The target is the protein named Heavy metal transporter, possibly a single domain of it.

Target sequence: MSRTITVEGMSCGGCESTVEDALEGVAGVDSASADRERDAATVEGDADPDALVAAVEDAGYDASA

Starting antibody, heavy-chain variable domain (HC) and light-chain variable domain (LC), each numbered sequentially from its first residue: VH: QVQLVQSGAEVKKPGSSVKVSCKASGGTLSNLGISWVRQAPGQGLEWMGWIFAHNGKTNYAQKFQGRVIITADESSNTAYMELNSLKSEDTAVYYCAKGQWYYTGVYLYFGIKGLAIWGQGTMVTVSS VL: DIVLTQTPLSLPVSLGDQASISCRSSQSFVAGNGVTFLHWYLQKPGQSPKLLIYKVSNRFSGVPDRFSGSGSGTDFTLKISRVEAEDLGVYFCSQTVFGFIYTFGAGTKLELK

The predicted pose of the binder on its target:
Amino acid sequence: MSRTITVEGMSCGGCESTVEDALEGVAGVDSASADRERDAATVEGDADPDALVAAVEDAGYDASA
Amino acid sequence: QVQLVQSGAEVKKPGSSVKVSCKASGGTLSNLGISWVRQAPGQGLEWMGWIFAHNGKTNYAQKFQGRVIITADESSNTAYMELNSLKSEDTAVYYCAKGQWYYTGVYLYFGIKGLAIWGQGTMVTVSS
Amino acid sequence: DIVLTQTPLSLPVSLGDQASISCRSSQSFVAGNGVTFLHWYLQKPGQSPKLLIYKVSNRFSGVPDRFSGSGSGTDFTLKISRVEAEDLGVYFCSQTVFGFIYTFGAGTKLELK
Repeated sequence: MSRTITVEGMSCGGCESTVEDALEGVAGVDSASADRERDAATVEGDADPDALVAAVEDAGYDASA
Repeated sequence: QVQLVQSGAEVKKPGSSVKVSCKASGGTLSNLGISWVRQAPGQGLEWMGWIFAHNGKTNYAQKFQGRVIITADESSNTAYMELNSLKSEDTAVYYCAKGQWYYTGVYLYFGIKGLAIWGQGTMVTVSS
Repeated sequence: DIVLTQTPLSLPVSLGDQASISCRSSQSFVAGNGVTFLHWYLQKPGQSPKLLIYKVSNRFSGVPDRFSGSGSGTDFTLKISRVEAEDLGVYFCSQTVFGFIYTFGAGTKLELK
């Protein structure tokens, strides 16, 4: 299952890695790929969208599903 | 509410390996990473790496790349840290630790990126 | 890599004194929403570290209000307004950086004169 969420504030590659790690820390997520040029992250797995958003916000970035 | 309980103290010879366990109770390992942090006698804290238990993804501190293997077994709610090619300077207390986060029935939760929950520590002594 | 430098390394006090511990980061690190993941821990002899302050200035649950954190950029401070015996031990600052990499300062030992 693939899902794309909006992620704002990623200004560098380190930010992308942080968002990817935050998303991958959510139970049900197999992998995540963040793209700061598109203000988006793509998540593979079966995870609650509200948990994905909360994880990214806990990591210091604004997100919406 | 989550508690982390570690395996007992170990005495090892140089060149050998050690594997320390960290079992979670009162909650799951599956959310947020489990970090391993060590402390040599009289010294500061040194982060070694973390693992996400549900997918096995790890991140290791550069100093320990090639010598540390962090694993997890979701079915036993236990994480492990294995350190190979031990030297006397690896004598330390080894801690597992994690951030705090919980779900309600509506997935309302909070995350604290600091390490809020720590195991009791495992003394590993490396001596010839 | 980020290096955290704590000063002083040893801080002798009398009970009731105000104490101030500095943590300086080799690089400024701020998340996209302006948050800095700079934390403070206390380790009492024979115990695991305990989280005191997270994200610069937020007291963790159960931490007395005599503890306060402040700072921005590369310079951070932990203050204890009135030292009690239970406050003695080693204080560590810590920063979480990109990829959830943790780094720790060398520690400041708060001890009686």

Every structure and every outcome below is computed, and no laboratory measurement of binding stands behind any of them.

Trial 1 makes the changes HC Y102T + HC L108F in the starting design, which serves as the first reference, meaning the best design so far. The pair scores level with the reference, so the reference stays as it is. Both residues sit in CDR-H3, and neither has a lasting contact with the target before or after the change. Around them, HC Ile112 comes to rest against target Asp58, while HC Leu32 loses a backbone-to-backbone hydrogen bond with target Gly25. With so little altered at the interface itself, a neutral result is unsurprising.

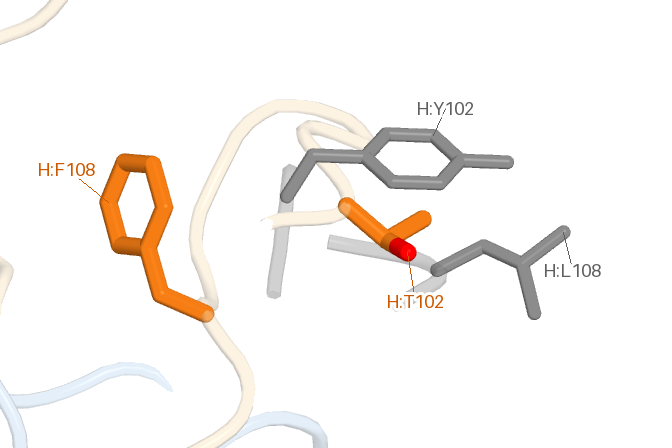
HC L108F and HC Y102T, with the old side chains in gray and the new ones in orange, the old binder laid onto the new pose; no target residue (these would be blue) is close enough to be drawn. Dashes in these pictures mark polar contacts in a single prediction; the text follows the consensus of the predictions, so the two can differ.

Trial 2 makes the changes HC F52A + HC H54Y + LC F100Y. The triple variant is predicted to bind far worse, and the reference is kept. In the reference, HC Phe52 in CDR-H2 lies against target Asp21, Glu24 and Gly25. Its neighbor HC His54 hydrogen-bonds through its side chain to the backbone of Glu24, Val26 and Val29, and LC Phe100 in CDR-L3 covers Thr18, Asp21 and Ala22. For the variant, the model finds no placement it can trust, so no new contacts can be read. Alanine is too small to replace the broad surface of Phe52, which may contribute, but three changes arrive together and the blame cannot be divided.

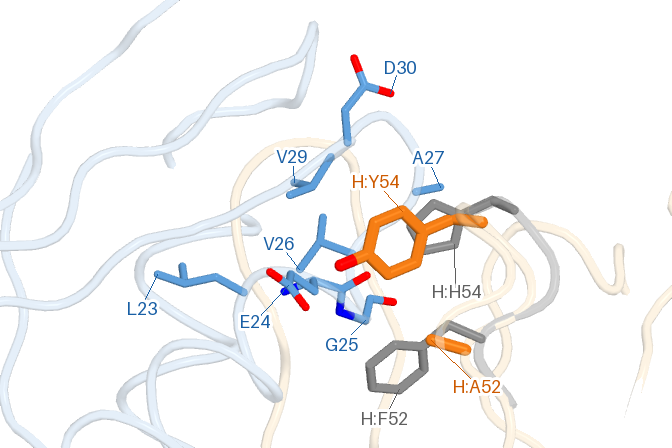
HC H54Y and HC F52A, the variant laid onto the earlier design's pose, with target Leu23, Glu24, Gly25, Val26, Ala27, Val29 and Asp30.

Trial 3 makes the changes HC Y102T + LC G99T. It scores above the reference and becomes the new reference. HC residue 102 again has no lasting target contact, as tyrosine or as threonine. LC residue 99, in CDR-L3, keeps its backbone hydrogen bond to target Thr18, and the new threonine side chain also rests against Ser17. That added contact is a likely source of the gain, though the trial does not separate the two changes. The improvement comes despite losses elsewhere: the HC Leu32 bond to Gly25, the HC His54 bond to the backbone of Val29, and the contact of HC Lys113 with Asp58.

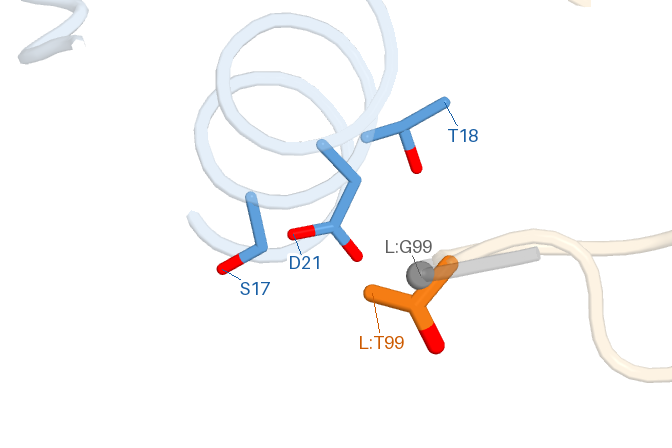
LC G99T, with target Ser17, Thr18 and Asp21.

Trial 4 makes the single change HC A53P. The model rates it about equal to the reference, which is not replaced. This CDR-H2 position has no lasting contact with the target as alanine, and none as proline. It lies between two residues that do touch the target, HC Phe52 and HC His54, yet the swap is computed to be neutral here.

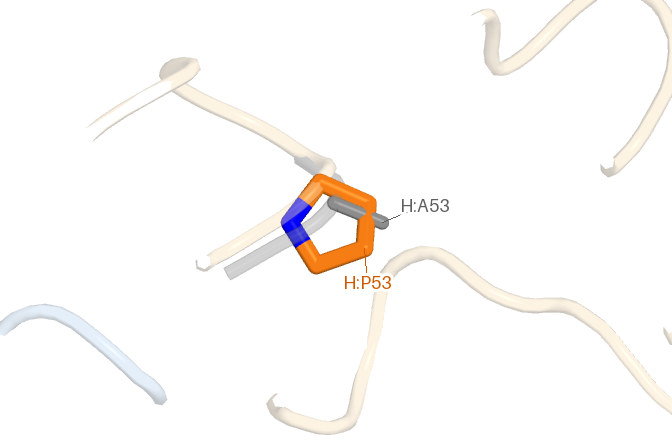
HC A53P; no target residue is close enough to be drawn.

Trial 5 makes the changes LC N33E + LC T99A. The variant is much less likely to bind, by the model, and the reference stands. LC Asn33, in CDR-L1, pairs backbone to backbone with target Gly60 and rests against it, while LC Thr99 holds the contacts with Ser17 and Thr18 described above. The variant has no reliable predicted placement, so what replaces these contacts is unknown. Glutamate brings a negative charge to a part of the target that includes acidic Asp62, which may be unfavorable, but the loss of the Thr99 side chain could matter too.

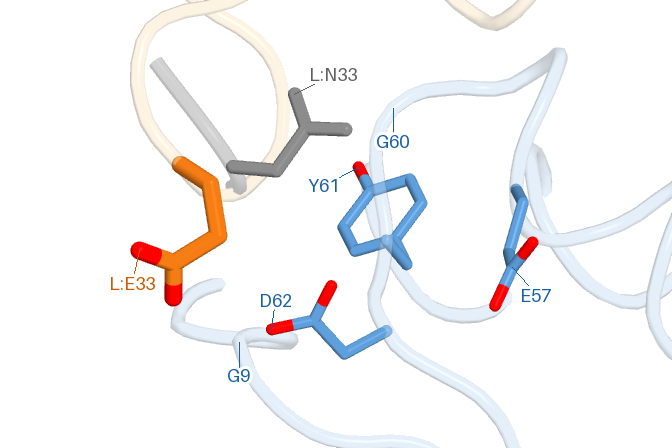
LC N33E, with target Gly9, Glu57, Gly60, Tyr61 and Asp62.

Trial 6 makes the changes HC Y109F + LC F37S. Together they leave the predicted binding essentially unchanged, and the reference is retained. HC Tyr109, in CDR-H3, only grazes target Gly25, and as phenylalanine it only grazes Asp58. LC Phe37, in CDR-L1, lies against Ala59 and Gly60, and serine gives that contact up. The model therefore seems to tolerate losing this aromatic ring, at least in this combination.

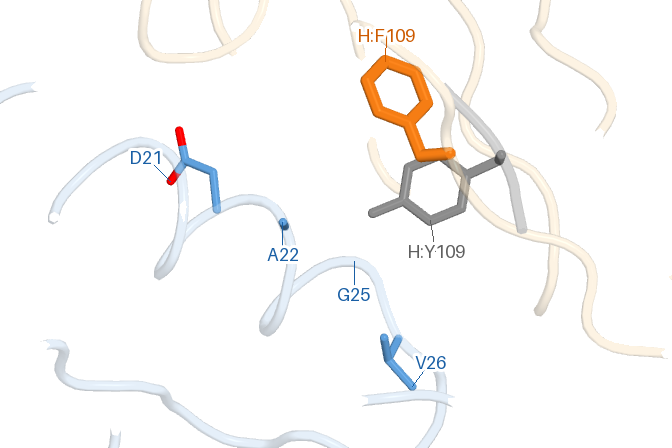
HC Y109F, with target Asp21, Ala22, Gly25 and Val26.

Trial 7 makes the single change HC I112S. It is superior to the reference by the score and takes its place. In CDR-H3, HC Ile112 rests its greasy side chain against target Asp58 and Ala59. Serine stays against Asp58 and also forms a hydrogen bond with it, while the Ala59 contact goes. A small polar side chain probably suits a charged aspartate better than a purely hydrophobic one, and here no other change confuses the comparison.

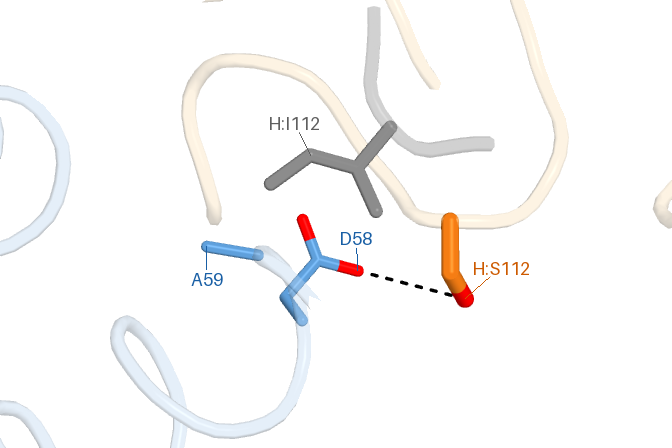
HC I112S, with target Asp58 and Ala59.

Trial 8 makes the changes HC H54F + HC K57N. The pair is predicted to destabilize the complex strongly, and the reference is unchanged. Both residues belong to CDR-H2. HC His54 hydrogen-bonds to the backbone of target Glu24 and Val26 and rests on Gly25, and HC Lys57 forms salt bridges with Asp21 and Glu24. The variant's placement is too uncertain to interpret. A phenylalanine side chain cannot hydrogen-bond as histidine does, and neutral asparagine cannot form a salt bridge, so either loss, or both, could explain the drop.

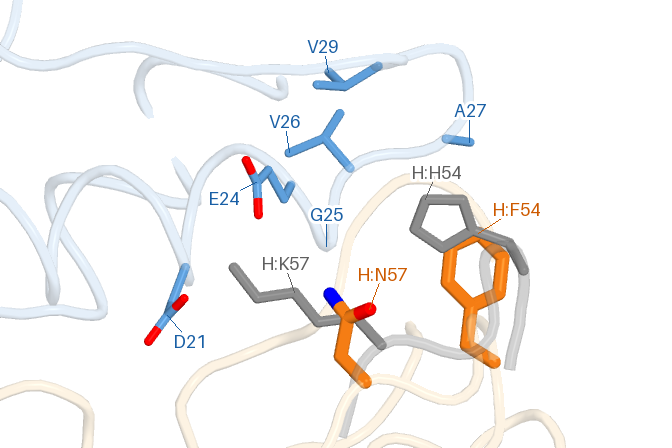
HC H54F and HC K57N, with target Asp21, Glu24, Gly25, Val26, Ala27 and Val29.

Trial 9 makes the changes HC L108F + HC K113L. It is predicted to bind better and becomes the new reference. HC residue 108 lies against target Ala54 and Asp58 both as leucine and as phenylalanine. HC residue 113 has no lasting target contact in either form. Elsewhere, HC His54 gains a contact with Val26. The larger aromatic ring at 108 may help, but the contacts do not clearly account for the gain, nor do they show which change matters.

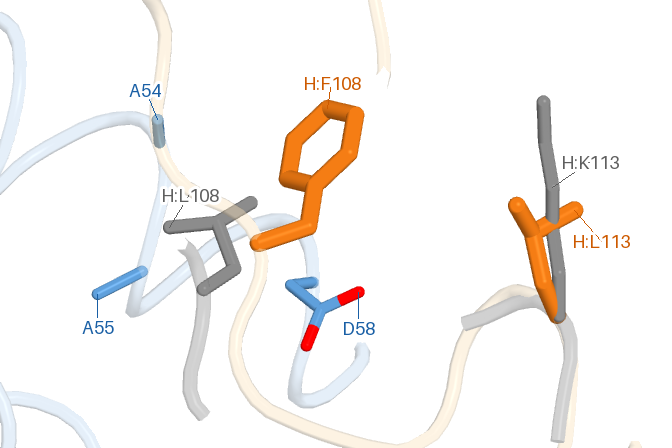
HC L108F and HC K113L, with target Ala54, Ala55 and Asp58.

Trial 10 makes the single change LC N33Y. It is far inferior by the score, and the reference holds. The tyrosine does find partners: it rests against target Tyr61 and Asp62 and hydrogen-bonds to Asp62. In exchange, the backbone pairing of LC Asn33 with Gly60 disappears, as does that of LC Gly32, and LC Ala31 leaves Gly60 as well. The bulky ring probably does not fit while the loop stays close to Gly60, and the new contacts do not make up for that.

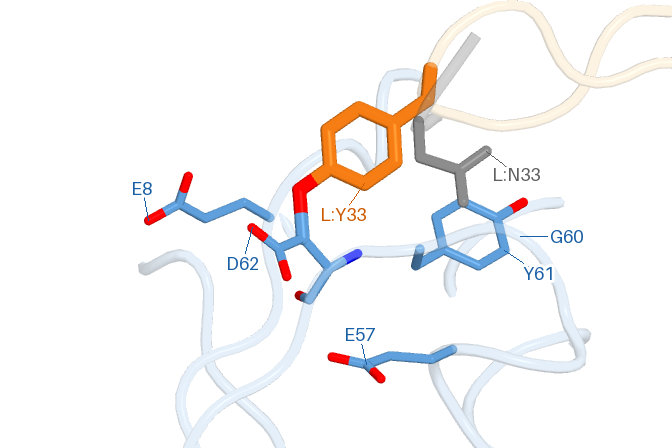
LC N33Y, with target Glu8, Glu57, Gly60, Tyr61 and Asp62.

Trial 11 makes the changes HC F52Y + HC N55Y. The model puts this variant far below the reference, which remains in place. HC Tyr52 keeps its contacts with target Glu24 and Gly25 and adds a hydrogen bond to the backbone of Gly25, but it leaves Asp21. HC Tyr55 exchanges the asparagine's bond to the backbone of Glu24 for one to the backbone of Val29, and lies against both residues. Meanwhile HC His54 loses its bonds to Glu24 and Val26 and its contact with Gly25. Added bulk on both sides may push the histidine out of place, though the two changes cannot be told apart.

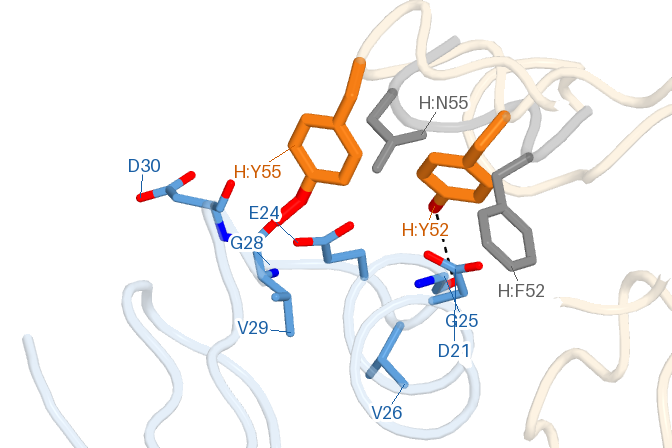
HC F52Y and HC N55Y, with target Asp21, Glu24, Gly25, Val26, Gly28, Val29 and Asp30.

Trial 12 makes the single change HC S112D. It is much less likely to bind, by the model, so the reference keeps serine. HC Ser112 hydrogen-bonds to target Asp58 through its own backbone and through its side chain. Aspartate loses all of these bonds and merely brushes Asp58, although HC Tyr109 moves against the same residue. Two negative charges facing each other would be expected to repel, which fits both the lost contacts and the large drop.

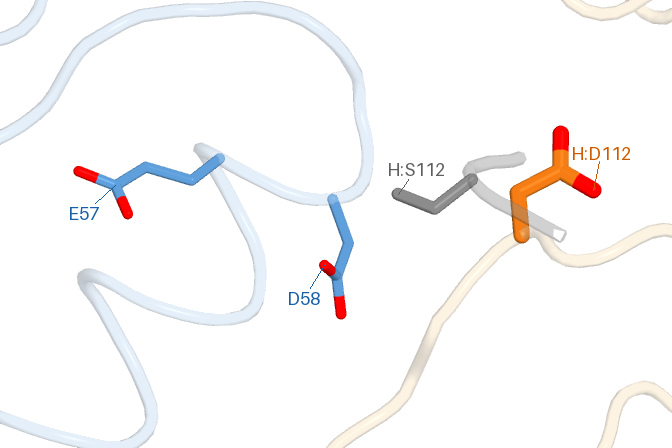
HC S112D, with target Glu57 and Asp58.

Trial 13 makes the changes HC F52M + LC N33V. Predicted binding falls a long way, and the reference stays. HC Met52 touches the same three target residues as phenylalanine, Asp21, Glu24 and Gly25. LC Val33 keeps the backbone pairing with Gly60, but its side chain rests on Tyr61 and Asp62 instead of Gly60. LC Val35 moves onto Gly60, while HC His54 loses its bond to Val26 and its contacts with Val26 and Ala27. Preserved contacts at position 52 evidently do not guarantee a good score, and neither change can be singled out.

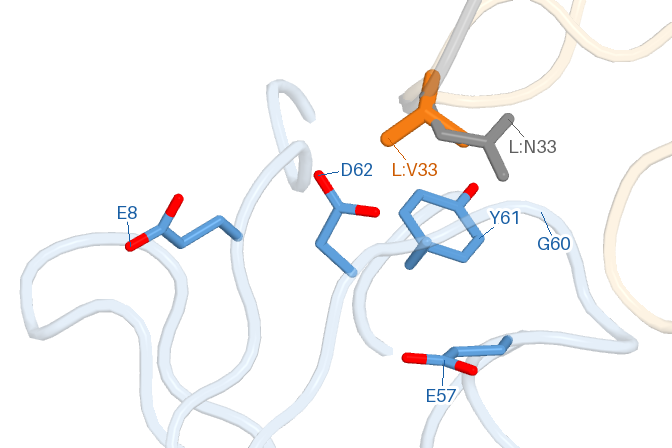
LC N33V, with target Glu8, Glu57, Gly60, Tyr61 and Asp62.

Trial 14 makes the changes HC F52L + LC F37N. This variant also scores far below the reference, which carries on. HC Leu52 still reaches target Glu24 and Gly25 but not Asp21. LC Asn37 only skims Ala59, where phenylalanine lay against Ala59 and Gly60. HC His54 again loses its bond to Val26 and its contacts with Val26 and Ala27. New contacts from HC Tyr103 to Asp50, HC Phe110 to Asp21 and LC Ala31 to Tyr61 do not compensate. Since serine at LC 37 was tolerated in an earlier pairing, the smaller, non-aromatic residue at HC 52 is the likelier problem, but this is not isolated.

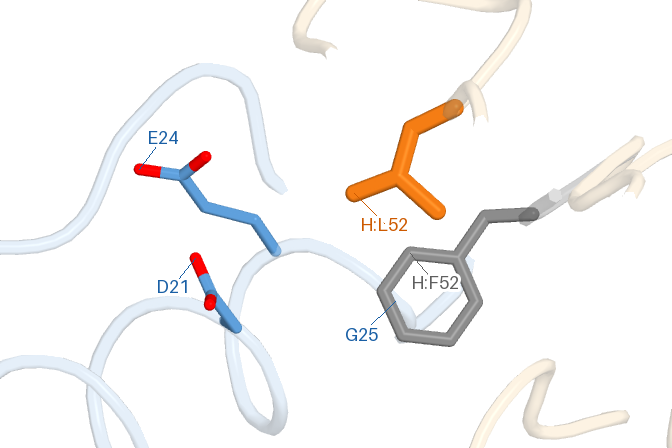
HC F52L, with target Asp21, Glu24 and Gly25.

Trial 15 makes the changes HC A53P + HC W101E + LC Y102R. It scores above the reference and replaces it. None of the three positions, in CDR-H2, CDR-H3 and CDR-L3 respectively, has a lasting target contact before or after. HC A53P alone was neutral in an earlier reference. The contacts therefore do not explain the gain, and it belongs to the set as a whole.

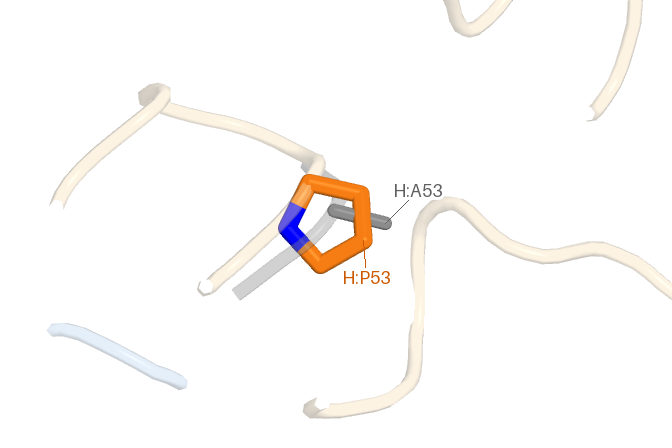
HC A53P; no target residue is close enough to be drawn.

Trial 16 makes the changes LC N33R + LC F100L. The variant is predicted to bind far worse, and the reference is not replaced. LC Arg33 forms a salt bridge with target Asp62, but the asparagine's backbone pairing and contact with Gly60 are lost. LC Leu100 touches only Asp21, where phenylalanine also covered Thr18, Ala22 and Ala59. Leucine offers less surface than the aromatic ring, which may add to the loss. Even an opposite-charge partner for Asp62 does not rescue this combination.

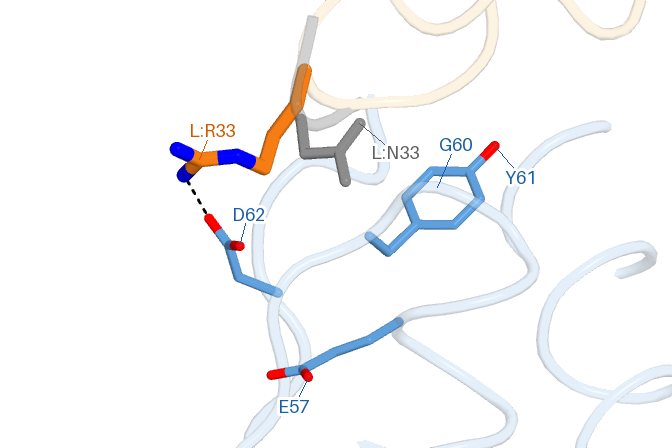
LC N33R, with target Glu57, Gly60, Tyr61 and Asp62.

The overall best is the design from trial 15, predicted to bind far better than the starting antibody. It carries HC A53P, W101E, Y102T, L108F, I112S and K113L, with LC G99T and Y102R. The model is only moderately confident of its interface.

Final design: VH: QVQLVQSGAEVKKPGSSVKVSCKASGGTLSNLGISWVRQAPGQGLEWMGWIFPHNGKTNYAQKFQGRVIITADESSNTAYMELNSLKSEDTAVYYCAKGQETYTGVYFYFGSLGLAIWGQGTMVTVSS VL: DIVLTQTPLSLPVSLGDQASISCRSSQSFVAGNGVTFLHWYLQKPGQSPKLLIYKVSNRFSGVPDRFSGSGSGTDFTLKISRVEAEDLGVYFCSQTVFTFIRTFGAGTKLELK

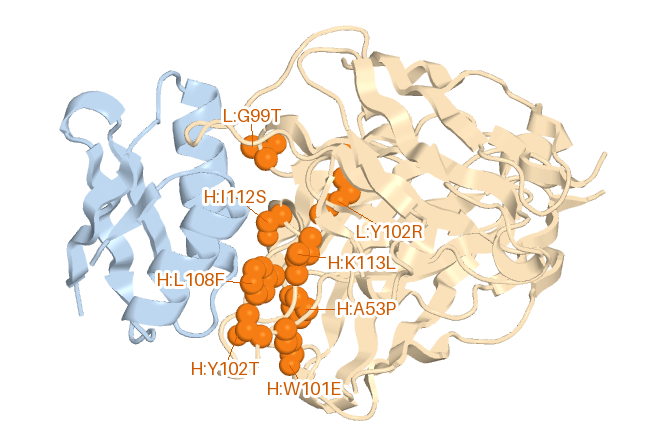
The whole final complex, target in pale blue and binder in pale orange, with the side chains that differ from the start shown as orange spheres.

For this target, the predictions favor a CDR-H2 that grips the stretch from Asp21 to Ala27. HC 52 looks best as phenylalanine: alanine, tyrosine, methionine and leucine all appear in much weaker variants, though always alongside another change. HC His54 and HC Lys57 appear to be worth keeping, one for its hydrogen bonds to the target's backbone, the other for its salt bridges with Asp21 and Glu24. HC Asn55 also bonds to the backbone there, and its only replacement, tyrosine, came in a failing pair.

At Asp58, the predictions favor a small, polar, uncharged side chain. Serine at HC 112 beats isoleucine, and aspartate is much worse, each shown by a single change.

On the light chain, the predictions favor asparagine at 33, close against Gly60. Tyrosine alone is strongly unfavorable, and glutamate, valine and arginine all occur in poor combinations, so new contacts with Tyr61 or Asp62 are a weak reason to change it. Threonine at LC 99 looks helpful beside Ser17 and Thr18, and phenylalanine at LC 100 seems preferable to tyrosine or leucine, both with the doubt that comes from grouped changes. LC 37 appears more forgiving.

What to avoid, on these predictions, is negative charge facing Asp58, loss of the positive charge near Asp21 and Glu24, and any change that disturbs His54 or the pairing with Gly60. Positions away from the target can still shift the score, as HC 53, HC 101 and LC 102 do together, but the contacts give no rule for choosing their side chains.